# Editing a nanobody against an alphaproteobacterial hydrolase-fold protein

The target, an AB hydrolase-1 domain-containing protein from Alphaproteobacteria: MKKSFNFILVHGWAFDSSFWSGLKILLEKKTFCSEVTCIDLGFFLSESKKKKSLKILKDQIFVVHSLGLQWFLNKKINCELLINFFGSPNFIKFQNNQKMKKRILNKMISRFRVNPDLVLKDFYSKCGVKYSNKKINKNILLNYLIDLRDKDQEKEFMMQNFKKVSFFNKKDEIFSSSKYMLEKLRDKNHQIFFLDENEHSLPFSNPLKTLELIEKSLKL

The starting nanobody: QVQLVESGGGLVQPGGSLRLSCAASGFDFEYAHMNWYRQVPGQGLEWVTSIASNGRINYADSVKGRFTVSRDNPKSTVSLQMNSLKPEDTGVYYCMAISLSPEGGAHWGQGTQVTVSS

Here is the predicted structure of the unmutated complex.
């Protein structure tokens, strides 16, 4: 009998579940896929949106993007496989030039309190996307940005017994992964791959490539 | 209502050229990442090229140097110039749009047939 999995997709900062629309369509056609659930972290206001409880199921695979890793680690969930796109358990610690990156993030936080639209425009530009007007939840966006600066989830990440596969872009403008990250996060349950690309939003911008990377991860 | 309509397909001999066009409506075109995919007979869907909302272009290795993608935001069109065509380029070519707008998600056209045969 062929094994199939429930896929849980978790977007990053300043995105929503539409980030996964292209991938969800492709993934749902695969025999290894039973169900696809896209989590929404609540960065945008919507009258029709209700909070959904995450139902813990057997044979779950989590696919997380950037900040989505932090959300996943906060839930303390066991799963069959975690596939991580560009996320870090400590956003500052595992980047090149930590002091400068912290200073930049502090400035970003300060600017966000005053002019969130300008900060979002710059962020989306660095992600290689444009984002149309949606009403933002300023407080949720700000709190998660502060968490990016301050949270250290390295211990939680490394203590998990399930298999983990991480992908990073060599020229990512949002997260500049360091050699130190590779030294600290590599272990028997965690494989790390570097892509020769520069898009932080790869799962959105190239769903078919993303599917190929997911299929690779299932074979490891 | 989101619509993507491809045109410009046809029969061409090896070494020939075709220009495909995709006319888009019903969404904020300037915010969309535009893609060309192709369905090869007896095989799966293959990504061909993309042109992002910020203008960044990427090509599959199999078409690099032969195909050129472009977009015209005022006219809400994306075009694919296909030169030096080969029999393995035969397939149904689909325009696909993905965006983060309220009309967002992934939208596919109905496709246009390209046949490269002597």
């Amino acid at each position: 009998m062929k094994k199939s999995f429930n896929f849980i997709l978790v977007h990053g900062w300043a995105f929503d579940s539409s980030f996964w629309s292209g991938l969800k369509i492709l993934l749902e056609k695969k025999t290894f896929c039973s169900e696809v659930t896209c989590i929404d972290l609540g960065f945008f206001l919507s009258e029709s949106k209700k909070k959904k409880s995450l139902k813990i199921l057997k044979d779950q695979i989590f696919v997380v993007h950037s900040l989505g890793l932090q959300w996943f680690l906060n839930k303390k969930i066991n799963c069959e496989l975690l596939i991580n796109f560009f996320g870090s358990p400590n956003f500052i610690k595992f980047q090149n030039n930590q002091k400068m990156k912290k200073r930049i993030l502090n400035k970003m936080i300060s600017r966000f309190r005053v002019n969130p639209d300008l900060v979002l425009k710059d962020f989306y530009s660095k992600c290689g996307v444009k984002y149309s007007n949606k009403k933002i939840n300023k407080n949720i966006l700000l709190n998660y940005l502060i968490d990016l600066r301050d949270k250290d989830q390295e211990k939680e990440f490394m203590m998990q017994n399930f298999k983990k596969v991480s992908f990073f872009n060599k020229k990512d403008e949002i997260f500049s992964s360091s050699k130190y990250m590779l030294e600290k996060l590599r272990d028997k349950n965690h494989q790390i791959f570097f892509l020769d690309e520069n898009e932080h939003s790869l799962p959105f911008s190239n769903p078919l490539k993303t599917l190929e990377l997911i299929e690779k991860s299932l074979k490891l | 209502q989101v619509q993507l309509v491809e045109s410009g397909g046809g029969l061409v001999q090896p070494g020939g050229s075709l220009r495909l066009s995709c006319a888009a409506s019903g969404f904020d075109f300037e915010y969309a990442h535009m893609n060309w995919y192709r369905q090869v007979p007896g095989q799966g869907l293959e990504w061909v090229t993309s042109i992002a909302s910020n203008g960044r272009i990427n090509y599959a290795d199999s078409v690099k140097g032969r195909f050129t993608v472009s977009r015209d935001n005022p006219k809400s069109t994306v075009s694919l110039q296909m030169n030096s065509l080969k029999p393995e380029d035969t397939g149904v070519y689909y325009c696909m749009a993905i965006s983060l707008s309220p009309e967002g998600g992934a939208h596919w056209g109905q496709g246009t047939q390209v046949t490269v045969s002597s």

The target site combines helical residues, including Ser18, Ser21, Phe204, Ser205 and Leu208, with loop residues, including Asp16, Gly128 to Lys134, Glu173 and Glu197 to Glu199. Nanobody residues are numbered sequentially, not by an antibody scheme, and CDR1 to CDR3 are its binding loops. All structures and binding effects here are computed, not measured, and may be mistaken.

## 1. L100Q

The first edit replaces Leu100 in CDR3 with polar glutamine. The starting design has no reliable placement on the target, so the leucine's partners are unknown. The edit is predicted to impair binding. The mutant's placement is also uncertain, leaving no contacts to interpret.

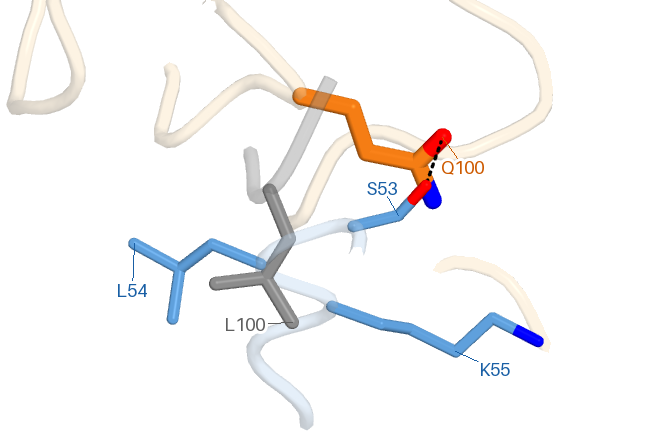
L100Q near target Ser53, Leu54 and Lys55, with the old binder overlaid on the new model; old side chains are gray, new ones orange and target residues blue. Here and below, any dashes link polar atoms that lie close in one sampled model; only those that persist from model to model count as bonds in the text.

## 2. N58I + P102G + A106F

This mutant puts hydrophobic side chains at Asn58 in CDR2 and Ala106 in CDR3, and trades rigid Pro102 for flexible glycine. None has known partners. Predicted affinity is lower. The model again finds no dependable arrangement, so the cause is unclear.

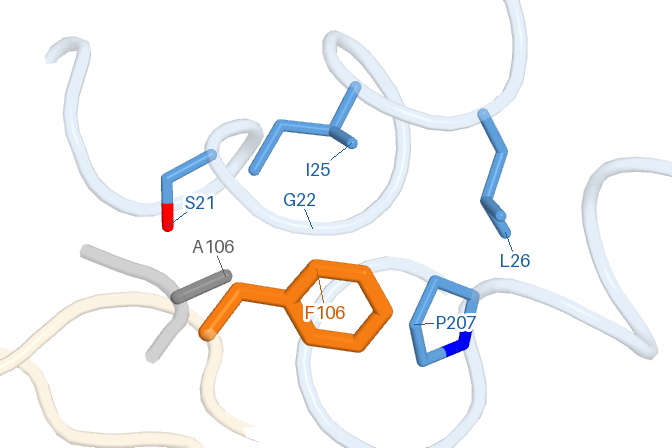
A106F near target Ser21, Gly22, Ile25, Leu26 and Pro207.

## 3. P102I + G105S

In CDR3, still without assigned contacts, Pro102 becomes isoleucine and Gly105 becomes serine. The pair is predicted to be damaging. Both edits alter which shapes the backbone can adopt, but with docking unresolved, that is only a possible reason.

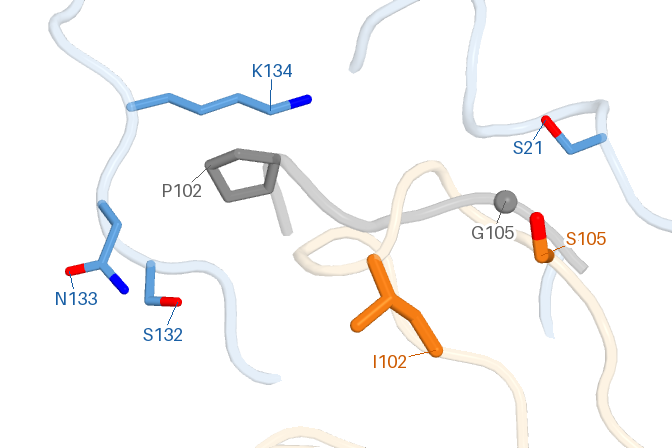
P102I and G105S with target Ser21, Ser132, Asn133 and Lys134.

## 4. Y31F + L100I

These edits remove the hydroxyl of Tyr31 in CDR1 and move the side-chain branch of Leu100, both at positions with unknown partners. They are predicted to impair binding. No trustworthy interface emerges to explain why, and the starting design remains the current lead.

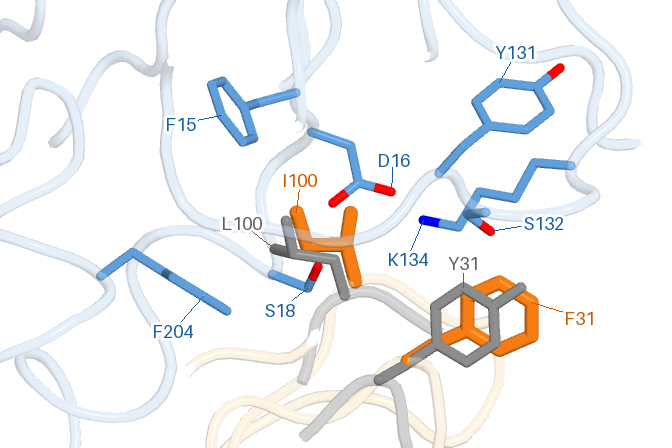
Y31F and L100I with target Phe15, Asp16, Tyr131, Lys134 and Phe204.

## 5. N35L + N58Q

Asn35 in CDR1 becomes hydrophobic leucine, while Asn58 in CDR2 keeps its amide on a longer side chain. Neither has established contacts. Predicted affinity is much higher, and this mutant becomes the current lead.

The nanobody now has a defined position. Leu35 grazes target Ser205 and Pro207, and Gln58 lies lightly against target Glu197, Asn198 and Glu199. A neutral amide may suit that acidic loop, but such faint contacts do not explain the gain, and neither edit can be credited alone.

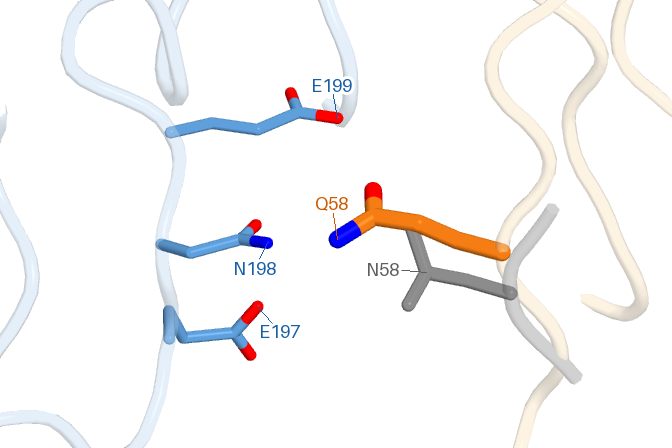
N58Q beside target Glu197, Asn198 and Glu199.

## 6. S53W + R56K + A106T

In CDR2, Ser53 rests against target Lys130 and hydrogen-bonds to its backbone, while Arg56 brushes target Gly128, Asn198 and Glu199. Ala106 in CDR3 sits against target Ser21. Changing all three is predicted to impair binding severely. The mutant can no longer be placed reliably. Losing the serine's close fit could contribute, though the edits cannot be separated.

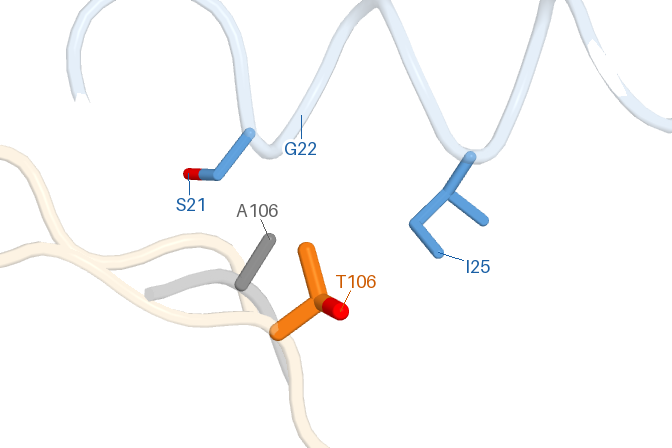
A106T beside target Ser21, Gly22 and Ile25.

## 7. S50I + S53A + G105N

Here CDR2 loses the hydroxyls of Ser50, which skims target Ser205, and Ser53, the partner of target Lys130. Gly105, just touching target Ser21, gains an amide side chain. The combination is predicted to be highly damaging, and its placement is uncertain. Both a large and a small replacement for Ser53 have now accompanied losses, hinting that serine itself suits this spot, but neither is tested alone.

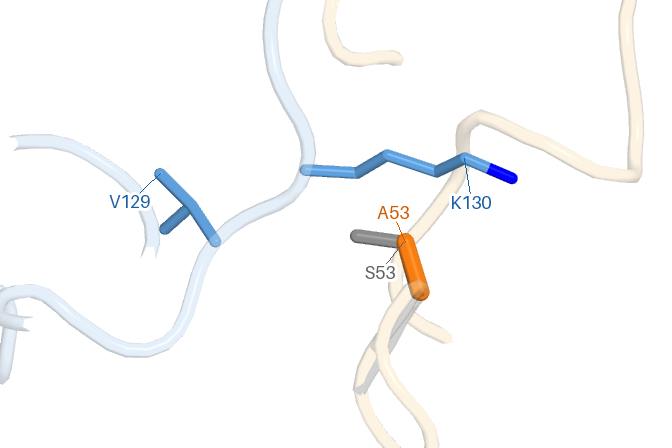
S53A near target Val129 and Lys130, with the mutant overlaid on the earlier design's model.

## 8. S99Y

Ser99 in CDR3, in marginal contact with target Ser18 and Phe204, becomes aromatic tyrosine. This is predicted to improve binding, and the edit is carried forward.

Tyr99 touches the same residues just as lightly, but its neighbours change. The backbones of binder Ser101 and Gly105 gain hydrogen bonds to target Ser18 and Ser21, respectively. Binder Leu100 exchanges packing against target Val129 for Tyr131 and loses a backbone hydrogen bond to target Lys134, while framework Trp47 leaves target Leu208. The ring probably helps indirectly, by reshaping CDR3.

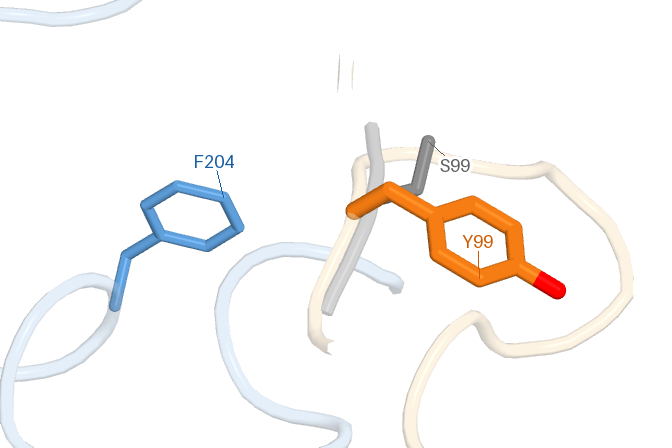
S99Y beside target Phe204.

## 9. N54P + L100Q

Asn54 in CDR2, which grazes target Gly128, becomes proline. Leu100, nestled among target Phe15, Phe19, Tyr131 and Phe204, becomes glutamine. Predicted affinity is higher, making this the current lead.

Gln100 hydrogen-bonds to target Asp16 and Ser132 and lies against Asp16, Ser18, Tyr131 and Lys134, polar neighbours that plausibly suit an amide. Pro54 only brushes target Lys130 but may stiffen CDR2. Binder Glu30, Tyr31 and Arg56 gain packing against target Lys130, Asn133 and Gly128, respectively, while Ser53 loses its hydrogen bond to the target Lys130 backbone. L100Q alone was unfavorable in mutant 1, so any benefit seems to depend on Pro54 or the intervening edits.

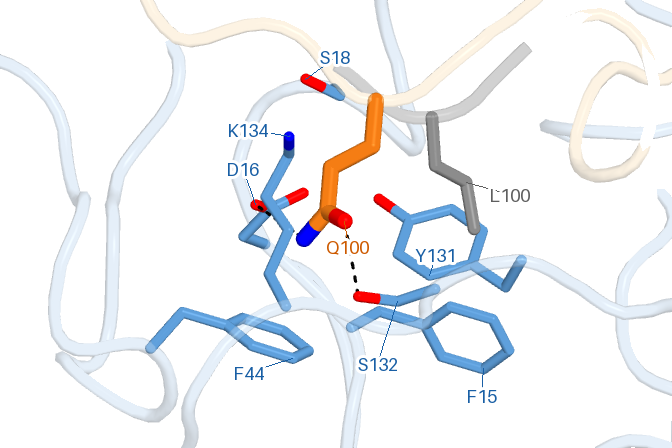
L100Q among target Phe15, Asp16, Ser18, Tyr131, Ser132 and Lys134.

## 10. G105N

Gly105 in CDR3 hydrogen-bonds through its backbone to target Ser21. Substituting asparagine is predicted to be very damaging. The bond disappears, leaving only a glancing contact. This single edit suggests that the loop needs glycine's small size or backbone freedom to approach the helix.

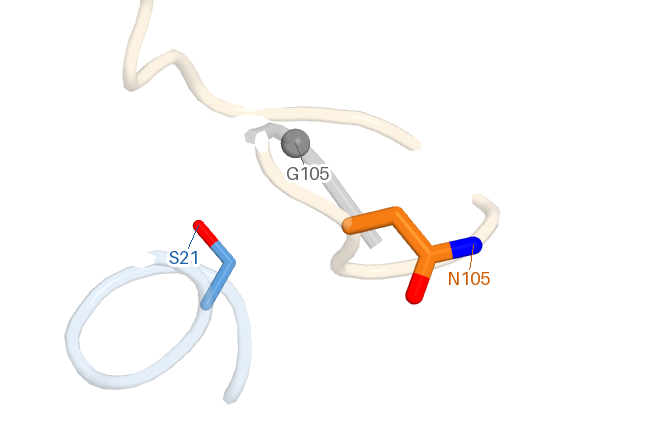
G105N beside target Ser21.

## 11. Y31R + L35W

In CDR1, Tyr31 lies along target Lys130, Tyr131, Ser132 and Asn133, while Leu35 skims target Ser205 and Pro207. With arginine and tryptophan in their places, predicted affinity is much lower. No reliable interface remains. Arginine replaces a flat ring with positive charge beside a target lysine, and tryptophan may be too bulky; either could be responsible.

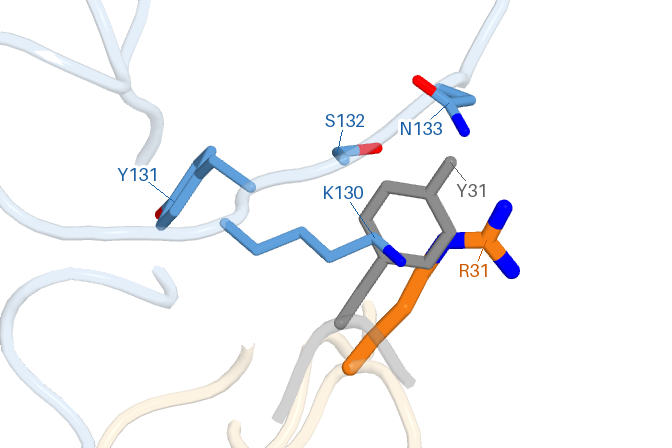
Y31R beside target Lys130, Tyr131, Ser132 and Asn133.

## 12. G105H + A106Y

Rings replace Gly105 and Ala106, the small CDR3 residues that respectively hydrogen-bond to and rest against target Ser21. The pair is predicted to impair binding greatly.

Tyr106 reaches target Ile25 as well as Ser21, but His105 keeps no stable contact and the nanobody shifts. Binder Tyr31 loses target Tyr131, His33 loses its hydrogen bond to the target Ser205 backbone, and Tyr37 loses target Leu208. Added bulk here apparently disturbs distant contacts.

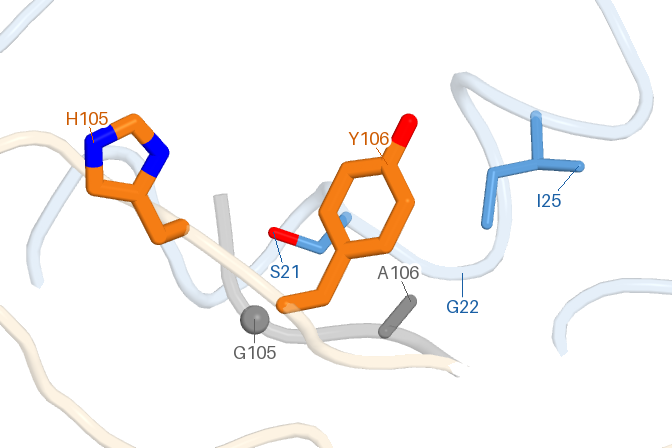
G105H and A106Y with target Ser21, Gly22 and Ile25.

## 13. S50K

Ser50 in CDR2, in slight contact with target Ser205, becomes long, positively charged lysine. Predicted affinity is far lower. Yet Lys50 forms a salt bridge with target Glu199 and presses against Ser205, so the contacts do not account for the loss. The space may favor a small residue, which would also fit the mutant carrying S50I.

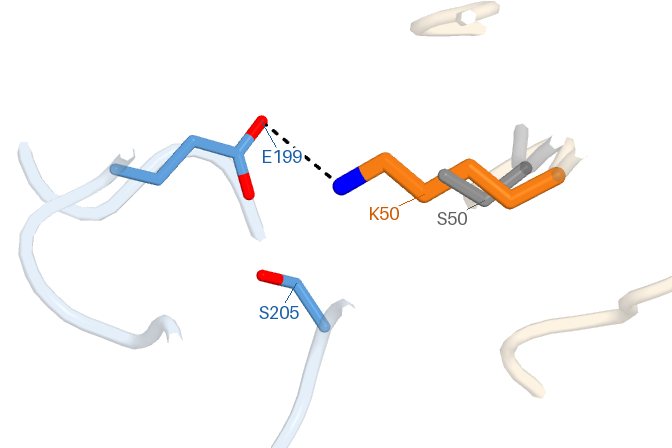
S50K with target Glu199 and Ser205.

## 14. Q100H + G104S

Gln100, hydrogen-bonded to target Asp16 and Ser132, becomes histidine, and Gly104, which brushes target Ser21, becomes serine. These CDR3 edits are predicted to be strongly damaging.

His100 keeps both hydrogen-bond partners and packs against target Phe44 and Ser132, though no longer Ser18. Ser104 still only brushes target Ser21. Such modest changes leave the loss unexplained; strain from a rigid ring or a missing glycine is possible.

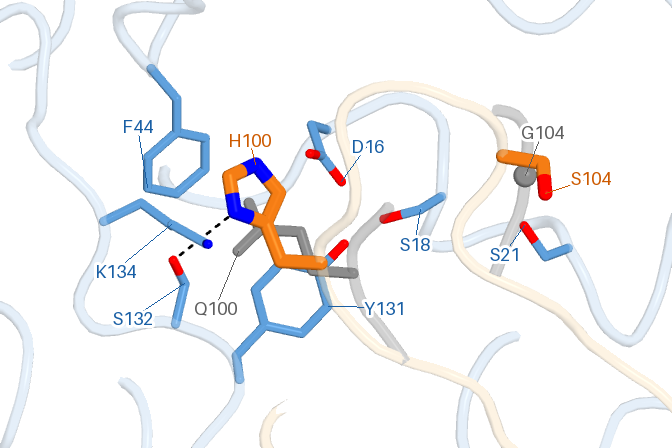
Q100H and G104S with target Asp16, Ser18, Ser21, Phe44 and Ser132.

## 15. R56H

Arg56 in CDR2 lies against target Gly128 and forms a salt bridge with target Glu173. Histidine is predicted to be tolerated, with essentially no change, and the current lead keeps arginine.

His56 gives up the salt bridge but hydrogen-bonds to the target Ser125 backbone and packs against Ser125 and Gly128. Binder Glu30 loses target Lys130, and His33 loses its bond to the target Ser205 backbone. Gains and losses seem to balance.

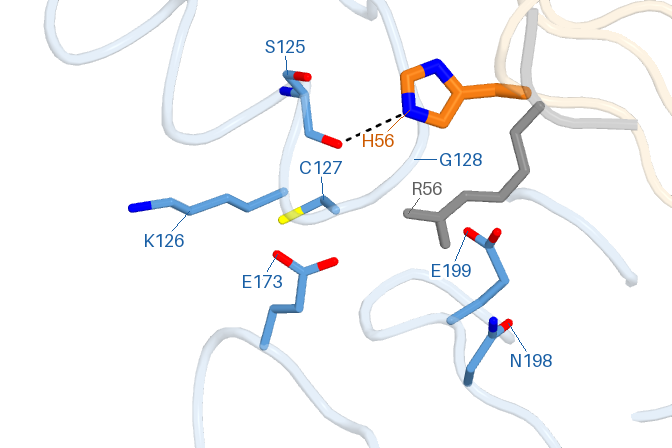
R56H with target Ser125, Gly128, Glu173 and Glu199.

## 16. L35N + A52G + I98V

Leu35, lightly touching target Ser205 and Pro207, reverts to asparagine. Ala52 in CDR2, grazing target Gly128, shrinks to glycine. Ile98 in CDR3, against target Gly22, Phe204 and Pro207, shortens to valine. The combination is predicted to be advantageous and becomes the current lead.

Asn35 hydrogen-bonds to the target Ser205 backbone as binder His33 loses its own bond there. Val98 retains only target Phe204, and Gly52 has no persistent contact. The amide may serve that backbone better than leucine can, though no edit is isolated. The reversion also shows that the predicted interface can hold without Leu35.

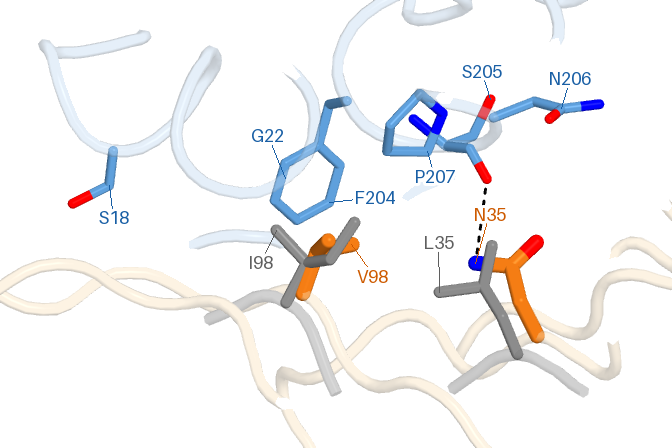
L35N and I98V with target Gly22, Phe204, Ser205 and Pro207.

## 17. S53R + G105T

Ser53 now shares a backbone-to-backbone hydrogen bond with target Lys130, and the Gly105 backbone bonds to target Ser21. Arginine and threonine at these positions are predicted to impair binding severely. The model loses its defined arrangement. Arginine may be repelled by the target's lysine, and threonine may restrict CDR3, in keeping with the other replacements of Gly105.

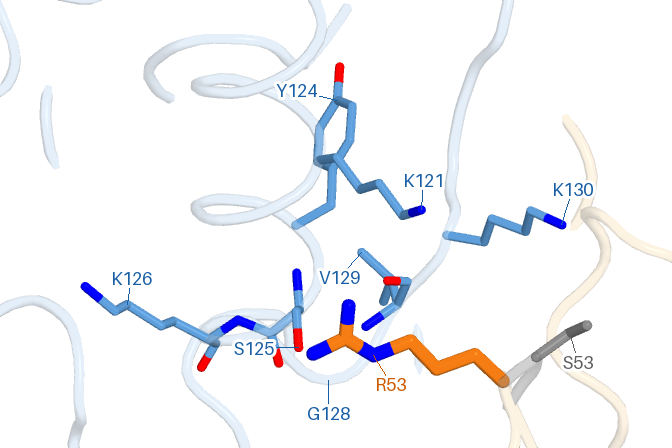
S53R near target Lys126, Val129 and Lys130, with the mutant overlaid on the earlier design's model.

## What this target wants from a binder

The best design is mutant 16, which carries A52G + N54P + N58Q + I98V + S99Y + L100Q. Its interface is confidently modelled, and its predicted affinity is far higher than the starting design's.

Its sequence: QVQLVESGGGLVQPGGSLRLSCAASGFDFEYAHMNWYRQVPGQGLEWVTSIGSPGRIQYADSVKGRFTVSRDNPKSTVSLQMNSLKPEDTGVYYCMAVYQSPEGGAHWGQGTQVTVSS

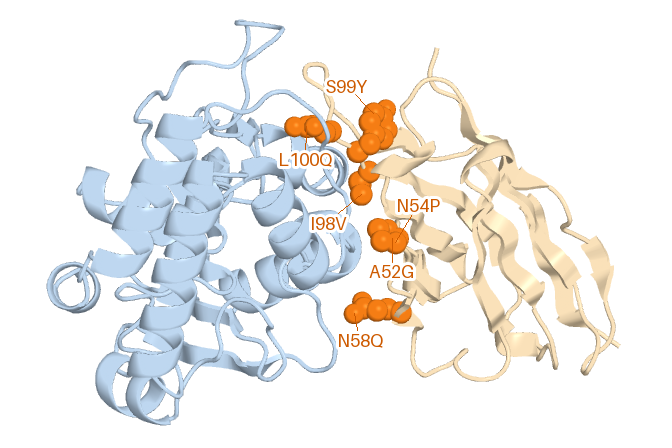
The final complex, with the target pale blue, the binder pale orange and side chains that differ from the start as orange spheres.

In CDR3, the predictions favor a backbone that hydrogen-bonds to target Ser18 and Ser21 through Ser101 and Gly105, with small Ala106 alongside. Tyrosine at 99 appears to support that shape. In this setting, glutamine at 100 supplies an amide for target Asp16 and Ser132, and valine at 98 offers a compact hydrophobic contact with target Phe204.

Along the target's Lys130 loop, they favor acidic Glu30 for a salt bridge, aromatic Tyr31 for packing and small Ser53 for a close backbone approach. Around target Phe204 to Leu208, binder His33, Leu45 and Trp47 provide packing, while polar Asn35 and Tyr37 hydrogen-bond to the target Ser205 backbone and Asn206, respectively. Binder Gln58 rests against target Glu199, and Arg56 pairs with target Glu173, although histidine is predicted to serve about as well at 56.

The clearest things to avoid are replacing Gly105 and putting lysine at 50. Changes to Ser53, Tyr31 or Gly104 and bulk at 106 also look risky, though they appear only in combinations. Overall, the predictions favor preserving loop shape and backbone hydrogen bonds over adding a salt bridge or a larger contact surface.